Designing a minibinder against a GCN5-like N-acetyltransferase

The target is a GCN5-like N-acetyltransferase from Alphaproteobacteria, a member of a family that transfers acetyl groups from acetyl-CoA.

Target sequence: MIDAILIRPAHPQDFPAMKAILRDTFERTWRPEITEAAARRYIETDIGGGFVAHSGADMLVAEADGRVAGLVHCVDDFIDALHVHSDFQRRGVGRRLLARAEGDIAEKGFPRVRLETDTFNEQARGFYRALGYVETAHYPDEEWQSGLTTVLMEKPLGHVE

The starting design is an 80-residue helical minibinder: MDIEELIEKVAKKFFKELAEKKRRMSFLKHAIQFLAALDEFLEELSEDDDDDDFEFDPETTKEFAETFVEYYKQYFESAS

Predicted structure:
Amino acid sequence: MIDAILIRPAHPQDFPAMKAILRDTFERTWRPEITEAAARRYIETDIGGGFVAHSGADMLVAEADGRVAGLVHCVDDFIDALHVHSDFQRRGVGRRLLARAEGDIAEKGFPRVRLETDTFNEQARGFYRALGYVETAHYPDEEWQSGLTTVLMEKPLGHVE
Amino acid sequence: MDIEELIEKVAKKFFKELAEKKRRMSFLKHAIQFLAALDEFLEELSEDDDDDDFEFDPETTKEFAETFVEYYKQYFESAS
Repeated sequence: MIDAILIRPAHPQDFPAMKAILRDTFERTWRPEITEAAARRYIETDIGGGFVAHSGADMLVAEADGRVAGLVHCVDDFIDALHVHSDFQRRGVGRRLLARAEGDIAEKGFPRVRLETDTFNEQARGFYRALGYVETAHYPDEEWQSGLTTVLMEKPLGHVE
Repeated sequence: MDIEELIEKVAKKFFKELAEKKRRMSFLKHAIQFLAALDEFLEELSEDDDDDDFEFDPETTKEFAETFVEYYKQYFESAS
């Protein structure tokens, strides 16, 4: 059985599903690692919804079985969002989104792809490492006291195709 | 301090410092770190409350999201 995954530009009709993907990722990955007060603020302020409202038209989505399964957003050589709904994890959606983003960044002439994750997110670090990314910097949050440490990851782009 | 003024001041400081250090993070990471910092300031402002939580009214919630995204776009998306 072959899963048909289509990577395509997002349309406004996708925005509700994209907001749900960001909420799903927040609830499963981030909420256990931050204070309950910060988690309530994230929900109350609807920052994820704001991100989709302002940048969603510039994103790519993965469509599987007629559903929006994931999204990716890039600025220059940096992937600032890559999220897959938990219903579609471990089915290659993330790899497909990442490969498409890498191709687009290479076509723009950038020599590498940059992205970030967190020290606590061992699954993400393992995922990117298996796909050729290396950790190049750590940014502890000493000023804002979130308790989190950002991990910058990079992958050289050697071939456009 | 007015909550709206606090949100603006924290956002300005947060993004200005990231831009000066040439740091890049995902949108969600920016949001999480910003919210953690803001929550500490809000707790200090509500010292006479029992649970230390501050309720956002609907107008303040809308302004918060708009302010955050405006500064994110100004400093992160235009830094290239």

The site spans target helices bearing Trp30, Arg41, Tyr42, Ile47 and Phe51, strands bearing Asp80 and Glu116, and a loop bearing Trp144. Structures and outcomes alike are computed, not measured, with each effect inferred by comparing modelled interfaces. Every variant is built on and compared with the parent sequence, meaning the best design so far. Substituted residues always belong to the binder.

1. Problem: What comes of leucine in place of Ile32, a helix 2 residue touching target Phe26, Trp30 and Ile34? Solution: The variant outperforms the starting design in silico and becomes the parent sequence. Leu32 keeps target Trp30 and trades the other partners for Tyr42 and Trp144. Moving the branch away from the backbone probably improves the fit among these rings.

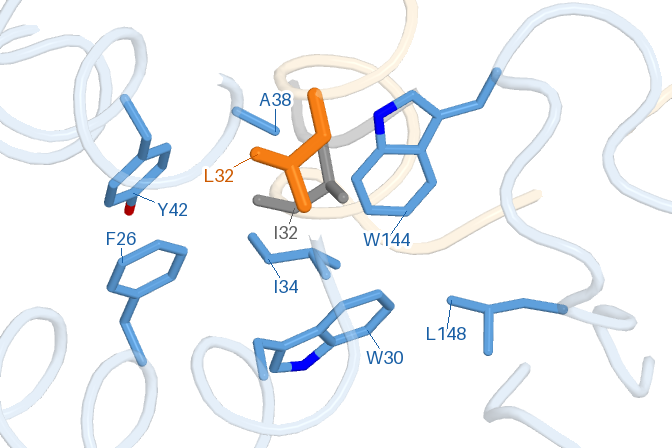
Leucine (orange) in place of Ile32 (gray), with target residues in blue, including Trp30, Tyr42 and Trp144. Here and below, any dashes link polar atoms that lie close in one sampled model; the description keeps to bonds found in a majority of the models.

2. Problem: What about leucine in place of Met25, alanine in place of Leu28 and arginine in place of Lys29? Loop residue Met25 grazes target Glu116, Leu28 meets target Phe26, Trp30 and Tyr42, and Lys29 forms a salt bridge with target Asp118. Solution: The set is predicted to be deleterious and is dropped. Arg29 adds a bridge to target Asp141, but Ala28 retains only Trp30. Lost hydrophobic bulk may be responsible, though no substitution is isolated.

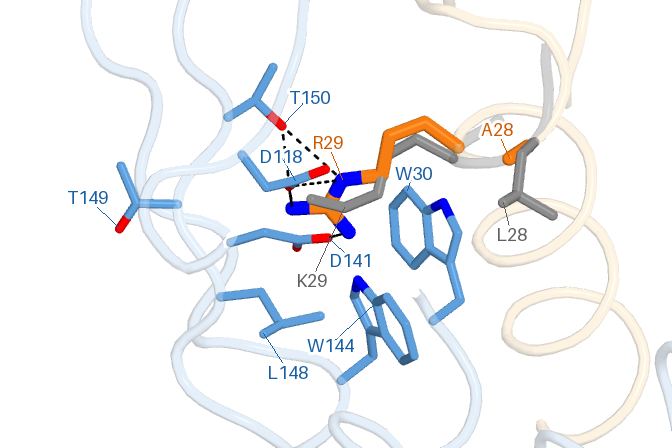
Arginine in place of Lys29 and alanine in place of Leu28, near target Trp30, Asp118 and Asp141.

3. Problem: How does the binder fare with glutamine in place of Leu18, threonine in place of Phe64 and phenylalanine in place of Ala65? Only Ala65, on helix 3, reaches the target, brushing Thr45 and Ile47. Solution: This variant outperforms the parent sequence in silico and replaces it. Phe65 lies against target Ile47 and Gly50, while Gln18 skims Trp144 and Thr64 makes no lasting contact. A ring covering the surface left open by glycine is one plausible contribution.

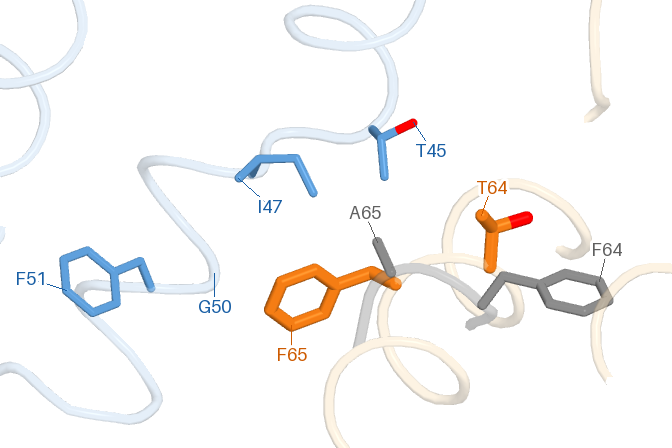
Phenylalanine in place of Ala65 and threonine in place of Phe64, near target Thr45, Ile47 and Gly50.

4. Problem: What follows from valine in place of Met25, leucine in place of Gln33 and asparagine in place of Val69? Met25 now rests on target Thr150, Gln33 grazes the target's Trp144 loop, and Val69 touches target His54. Solution: The combination is predicted to be beneficial and is carried forward. Leu33 settles against target Asp141 and Trp144, Asn69 keeps His54, and Val25 makes only light contacts. Firmer nonpolar contact with the loop may explain part of the gain.

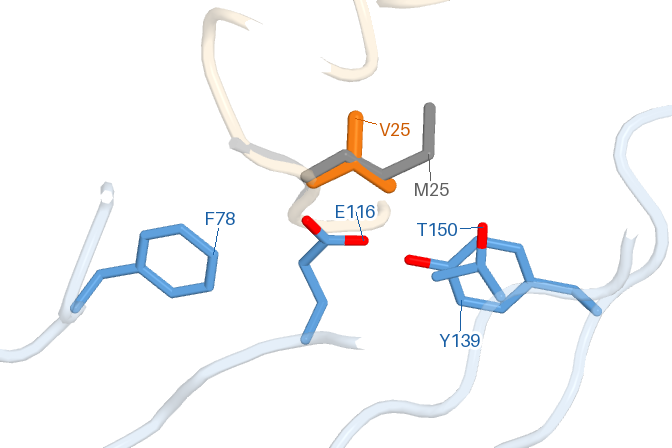
Valine in place of Met25, near target Phe78, Glu116 and Thr150.

5. Problem: What happens with tyrosine in place of Phe27 and arginine in place of Leu35? Phe27 contacts target Phe51 and Asp80, while Leu35 lies against target Arg41, Tyr42, Thr45 and Ile47. Solution: In silico, the pair outperforms the parent sequence, and both substitutions are kept. Tyr27 extends its reach to target His54, and Arg35 hydrogen-bonds to Thr45. These additions may outweigh the repulsion expected between Arg35 and target Arg41.

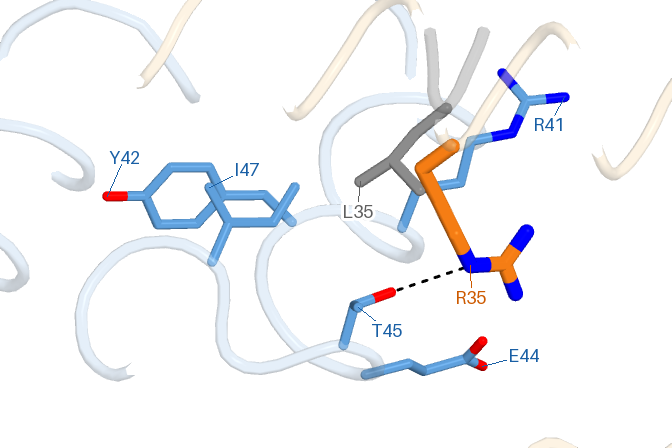
Arginine in place of Leu35, near target Arg41 and Thr45.

6. Problem: What is the effect of glutamine in place of Leu28, methionine in place of Phe56 and phenylalanine in place of Thr64? Leu28 now sits against target Ile47 and Phe51, and the others have no consistent partner. Solution: The set is predicted to be neutral, so the parent sequence stays. Gln28 adds a hydrogen bond to target Tyr42, and Met56 and Phe64 reach Thr45. Binder Lys29 loses its hold on target Leu148 and Thr149, perhaps cancelling those gains.

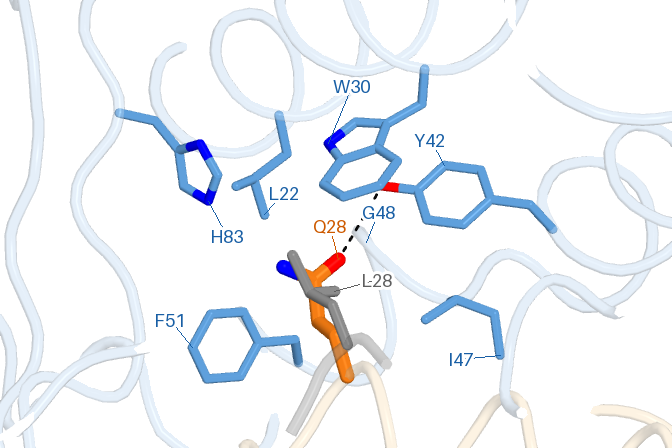
Glutamine in place of Leu28, near target Tyr42, Ile47 and Phe51.

7. Problem: How about threonine in place of Tyr27 and methionine in place of Phe65? Tyr27 touches target Phe51 and His54, and Phe65 covers target Thr45, Ile47 and Gly50. Solution: The variant underperforms in silico by a wide margin and is discarded. Thr27 gains a hydrogen bond to target Asp80 but loses His54, while Met65 keeps the same neighbors. The broad faces of one or both rings probably matter.

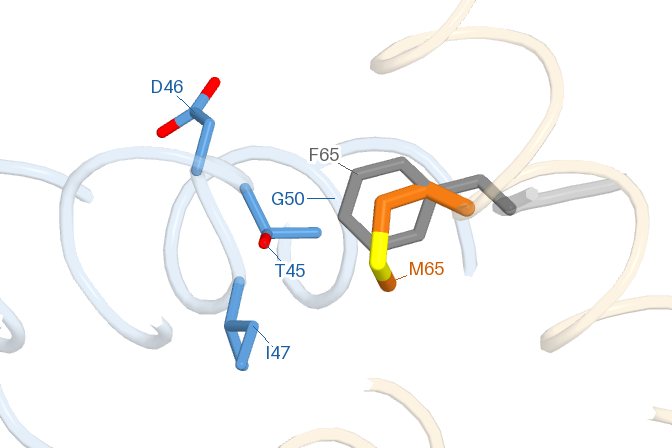
Methionine in place of Phe65, near target Thr45, Ile47 and Gly50.

8. Problem: What results from glutamine in place of Lys21, methionine in place of Leu32 and glycine in place of Ala36? Lys21 pairs with target Glu143, Leu32 nestles among target residues including Trp30, Tyr42 and Leu148, and Ala36 touches target Arg41 and Trp144. Solution: Predicted to be strongly deleterious, these substitutions are rejected. Gln21 loses the salt bridge, Met32 leaves target Trp30 and Leu148, and Gly36 only skims Arg41. Any of these losses could contribute, and glycine may also loosen helix 2.

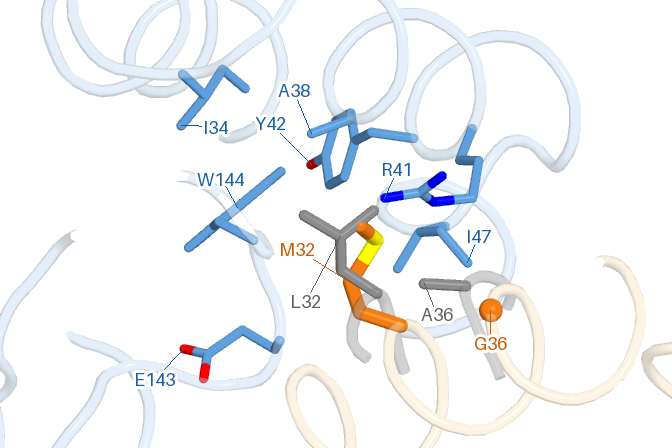
Methionine in place of Leu32 and glycine in place of Ala36, near target Arg41, Tyr42 and Trp144.

9. Problem: What does leucine in place of Tyr75 do, at a helix 3 position with no regular target contact? Solution: It underperforms markedly in silico and is not kept. Leu75 does not engage the target either, so direct contacts cannot explain the result. Binder Val25, Lys29 and Leu32 lose contacts, suggesting that tyrosine may support the binder's own fold.

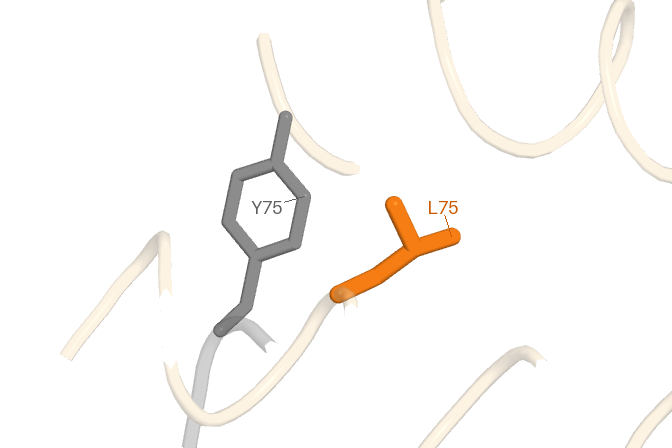
Leucine in place of Tyr75, with the old binder laid onto the new pose and no target residue close enough to draw.

10. Problem: What comes of histidine in place of Gln18, alanine in place of Leu28 and aspartate in place of Arg35? Gln18 brushes target Glu143, Leu28 touches target Ile47 and Phe51, and Arg35 bonds to target Thr45 beside Arg41. Solution: The prediction is strongly deleterious, and the parent sequence stands. The binder shifts position. His18 hydrogen-bonds to target Glu142 and Asp35 pairs with Arg41, but Ala28 touches only Trp30. The new polar pairings apparently cannot offset the disturbed fit.

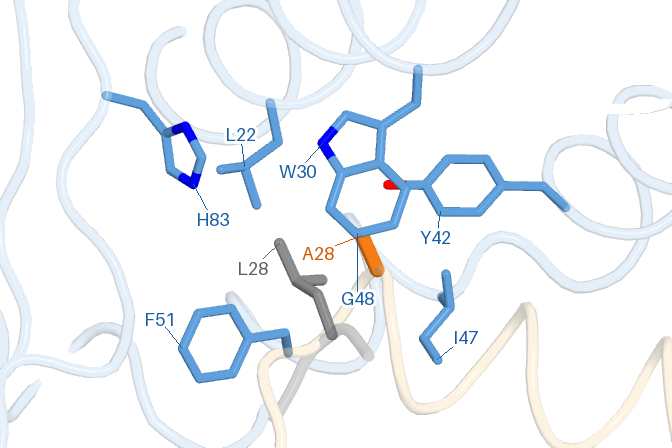
Alanine in place of Leu28, near target Trp30, Ile47 and Phe51.

11. Problem: How does lysine in place of Thr61 fare, where helix 3 grazes target Thr45? Solution: The substitution is predicted to be neutral and is not adopted. Lys61 touches the same residue just as lightly and forms no salt bridge, so this position seems peripheral.

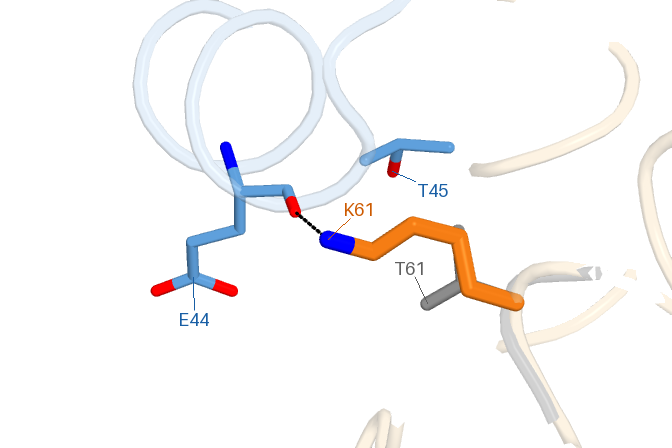
Lysine in place of Thr61, near target Glu44 and Thr45.

12. Problem: What about glutamine in place of Leu28, phenylalanine in place of Thr64 and lysine in place of Glu66? Only Leu28 engages the target, at Ile47 and Phe51. Solution: The variant matches the parent sequence in silico and does not replace it. Gln28 again bonds to target Tyr42, Phe64 meets Thr45, and Lys66 finds no partner. Losing the bridge from binder Lys21 to target Glu143 may offset the additions.

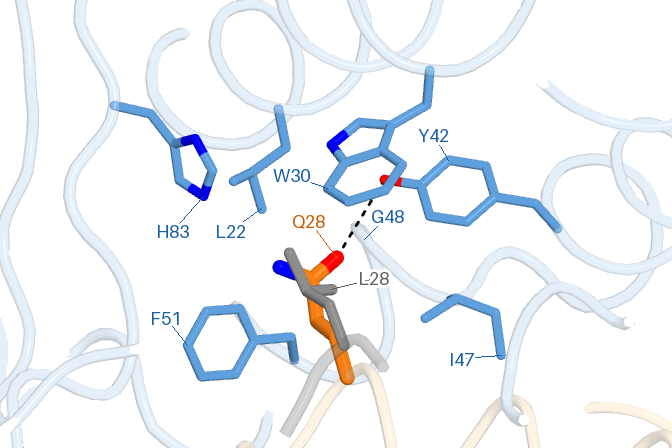
Glutamine in place of Leu28, with target Tyr42, Ile47 and Phe51.

13. Problem: What follows from tryptophan in place of Leu28, methionine in place of Lys29 and tryptophan in place of Phe76? Leu28 contacts target Ile47 and Phe51, Lys29 bridges target Glu116 and Asp118, and Phe76 skims target Val75. Solution: The variant severely underperforms in silico and is abandoned. Its modelled placement is too uncertain for contacts to be read. Removing the charge from an acidic pocket and crowding position 28 are both possible causes.

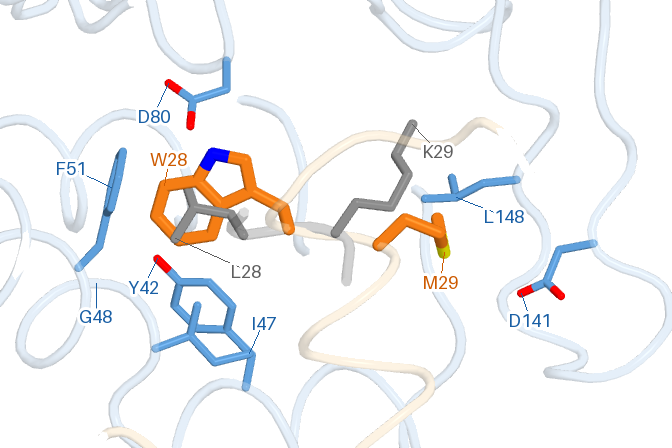
Tryptophan in place of Leu28 and methionine in place of Lys29, with target Ile47, Phe51 and Asp141.

14. Problem: What does glutamine in place of Leu28, the neighbor of target Ile47 and Phe51, do alone? Solution: Its predicted effect is neutral, and leucine stays. Gln28 keeps both neighbors and hydrogen-bonds to target Tyr42. That bond may only repay the cost of burying a polar group.

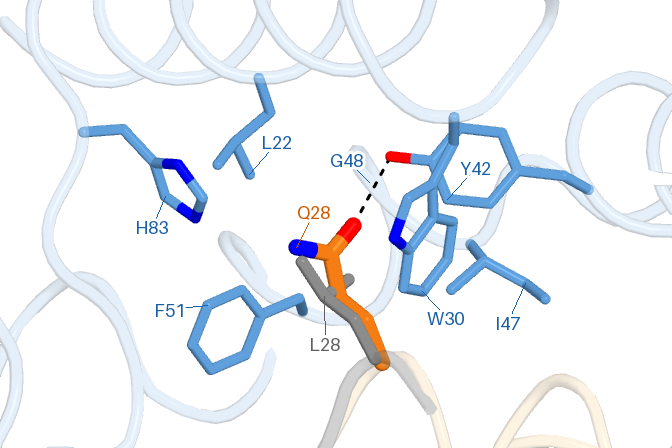
Glutamine in place of Leu28, beside target Tyr42, Ile47 and Phe51.

15. Problem: What does methionine in place of Phe56 do alone, at a loop position with no persistent target contact? Solution: It too is predicted to be neutral, leaving the parent sequence unchanged. Met56 also stays clear of the target, which probably explains the tolerance.

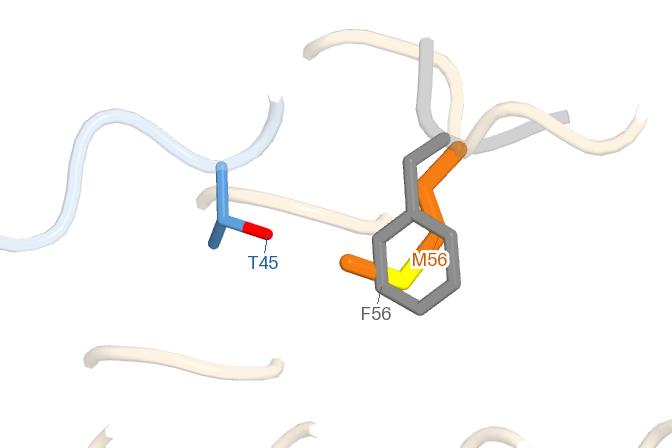
Methionine in place of Phe56, near target Thr45.

The best design overall is variant 5, which carries the substitutions of variants 1, 3 and 4 as well. It far outperforms the starting design in silico, and its interface is predicted with confidence.

Final sequence: MDIEELIEKVAKKFFKEQAEKKRRVSYLKHALLFRAALDEFLEELSEDDDDDDFEFDPETTKETFETFNEYYKQYFESAS

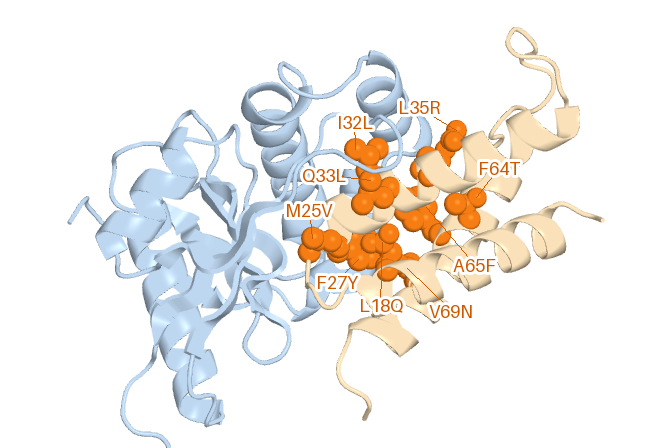
The whole final complex, with the target pale blue, the binder pale orange and side chains that differ from the start as orange spheres.

The predictions favor an interface carried by binder helix 2 and the loop before it, supported by helix 3. They favor leucine at 32 among target Trp30, Tyr42 and Ile47, and a medium-sized leucine or glutamine at 28. Less certainly, since these positions change only in groups, they favor aromatic rings at 27 and 65 against target Phe51, His54 and Gly50, and nonpolar residues at 33 and 36 beside target Trp144. The preferred design also sets Lys29 against target Glu116 and Asp118, Lys21 against target Glu143, and Arg35 against target Thr45. Positions 56 and 61 tolerate the substitutions tried.

The predictions disfavor leucine in place of Tyr75, despite its distance from the target. They also disfavor the combinations that put alanine or tryptophan at 28, remove the rings at 27 and 65, neutralize Lys21 or Lys29, or put glycine at 36. An extra hydrogen bond or salt bridge does not by itself guarantee better predicted binding.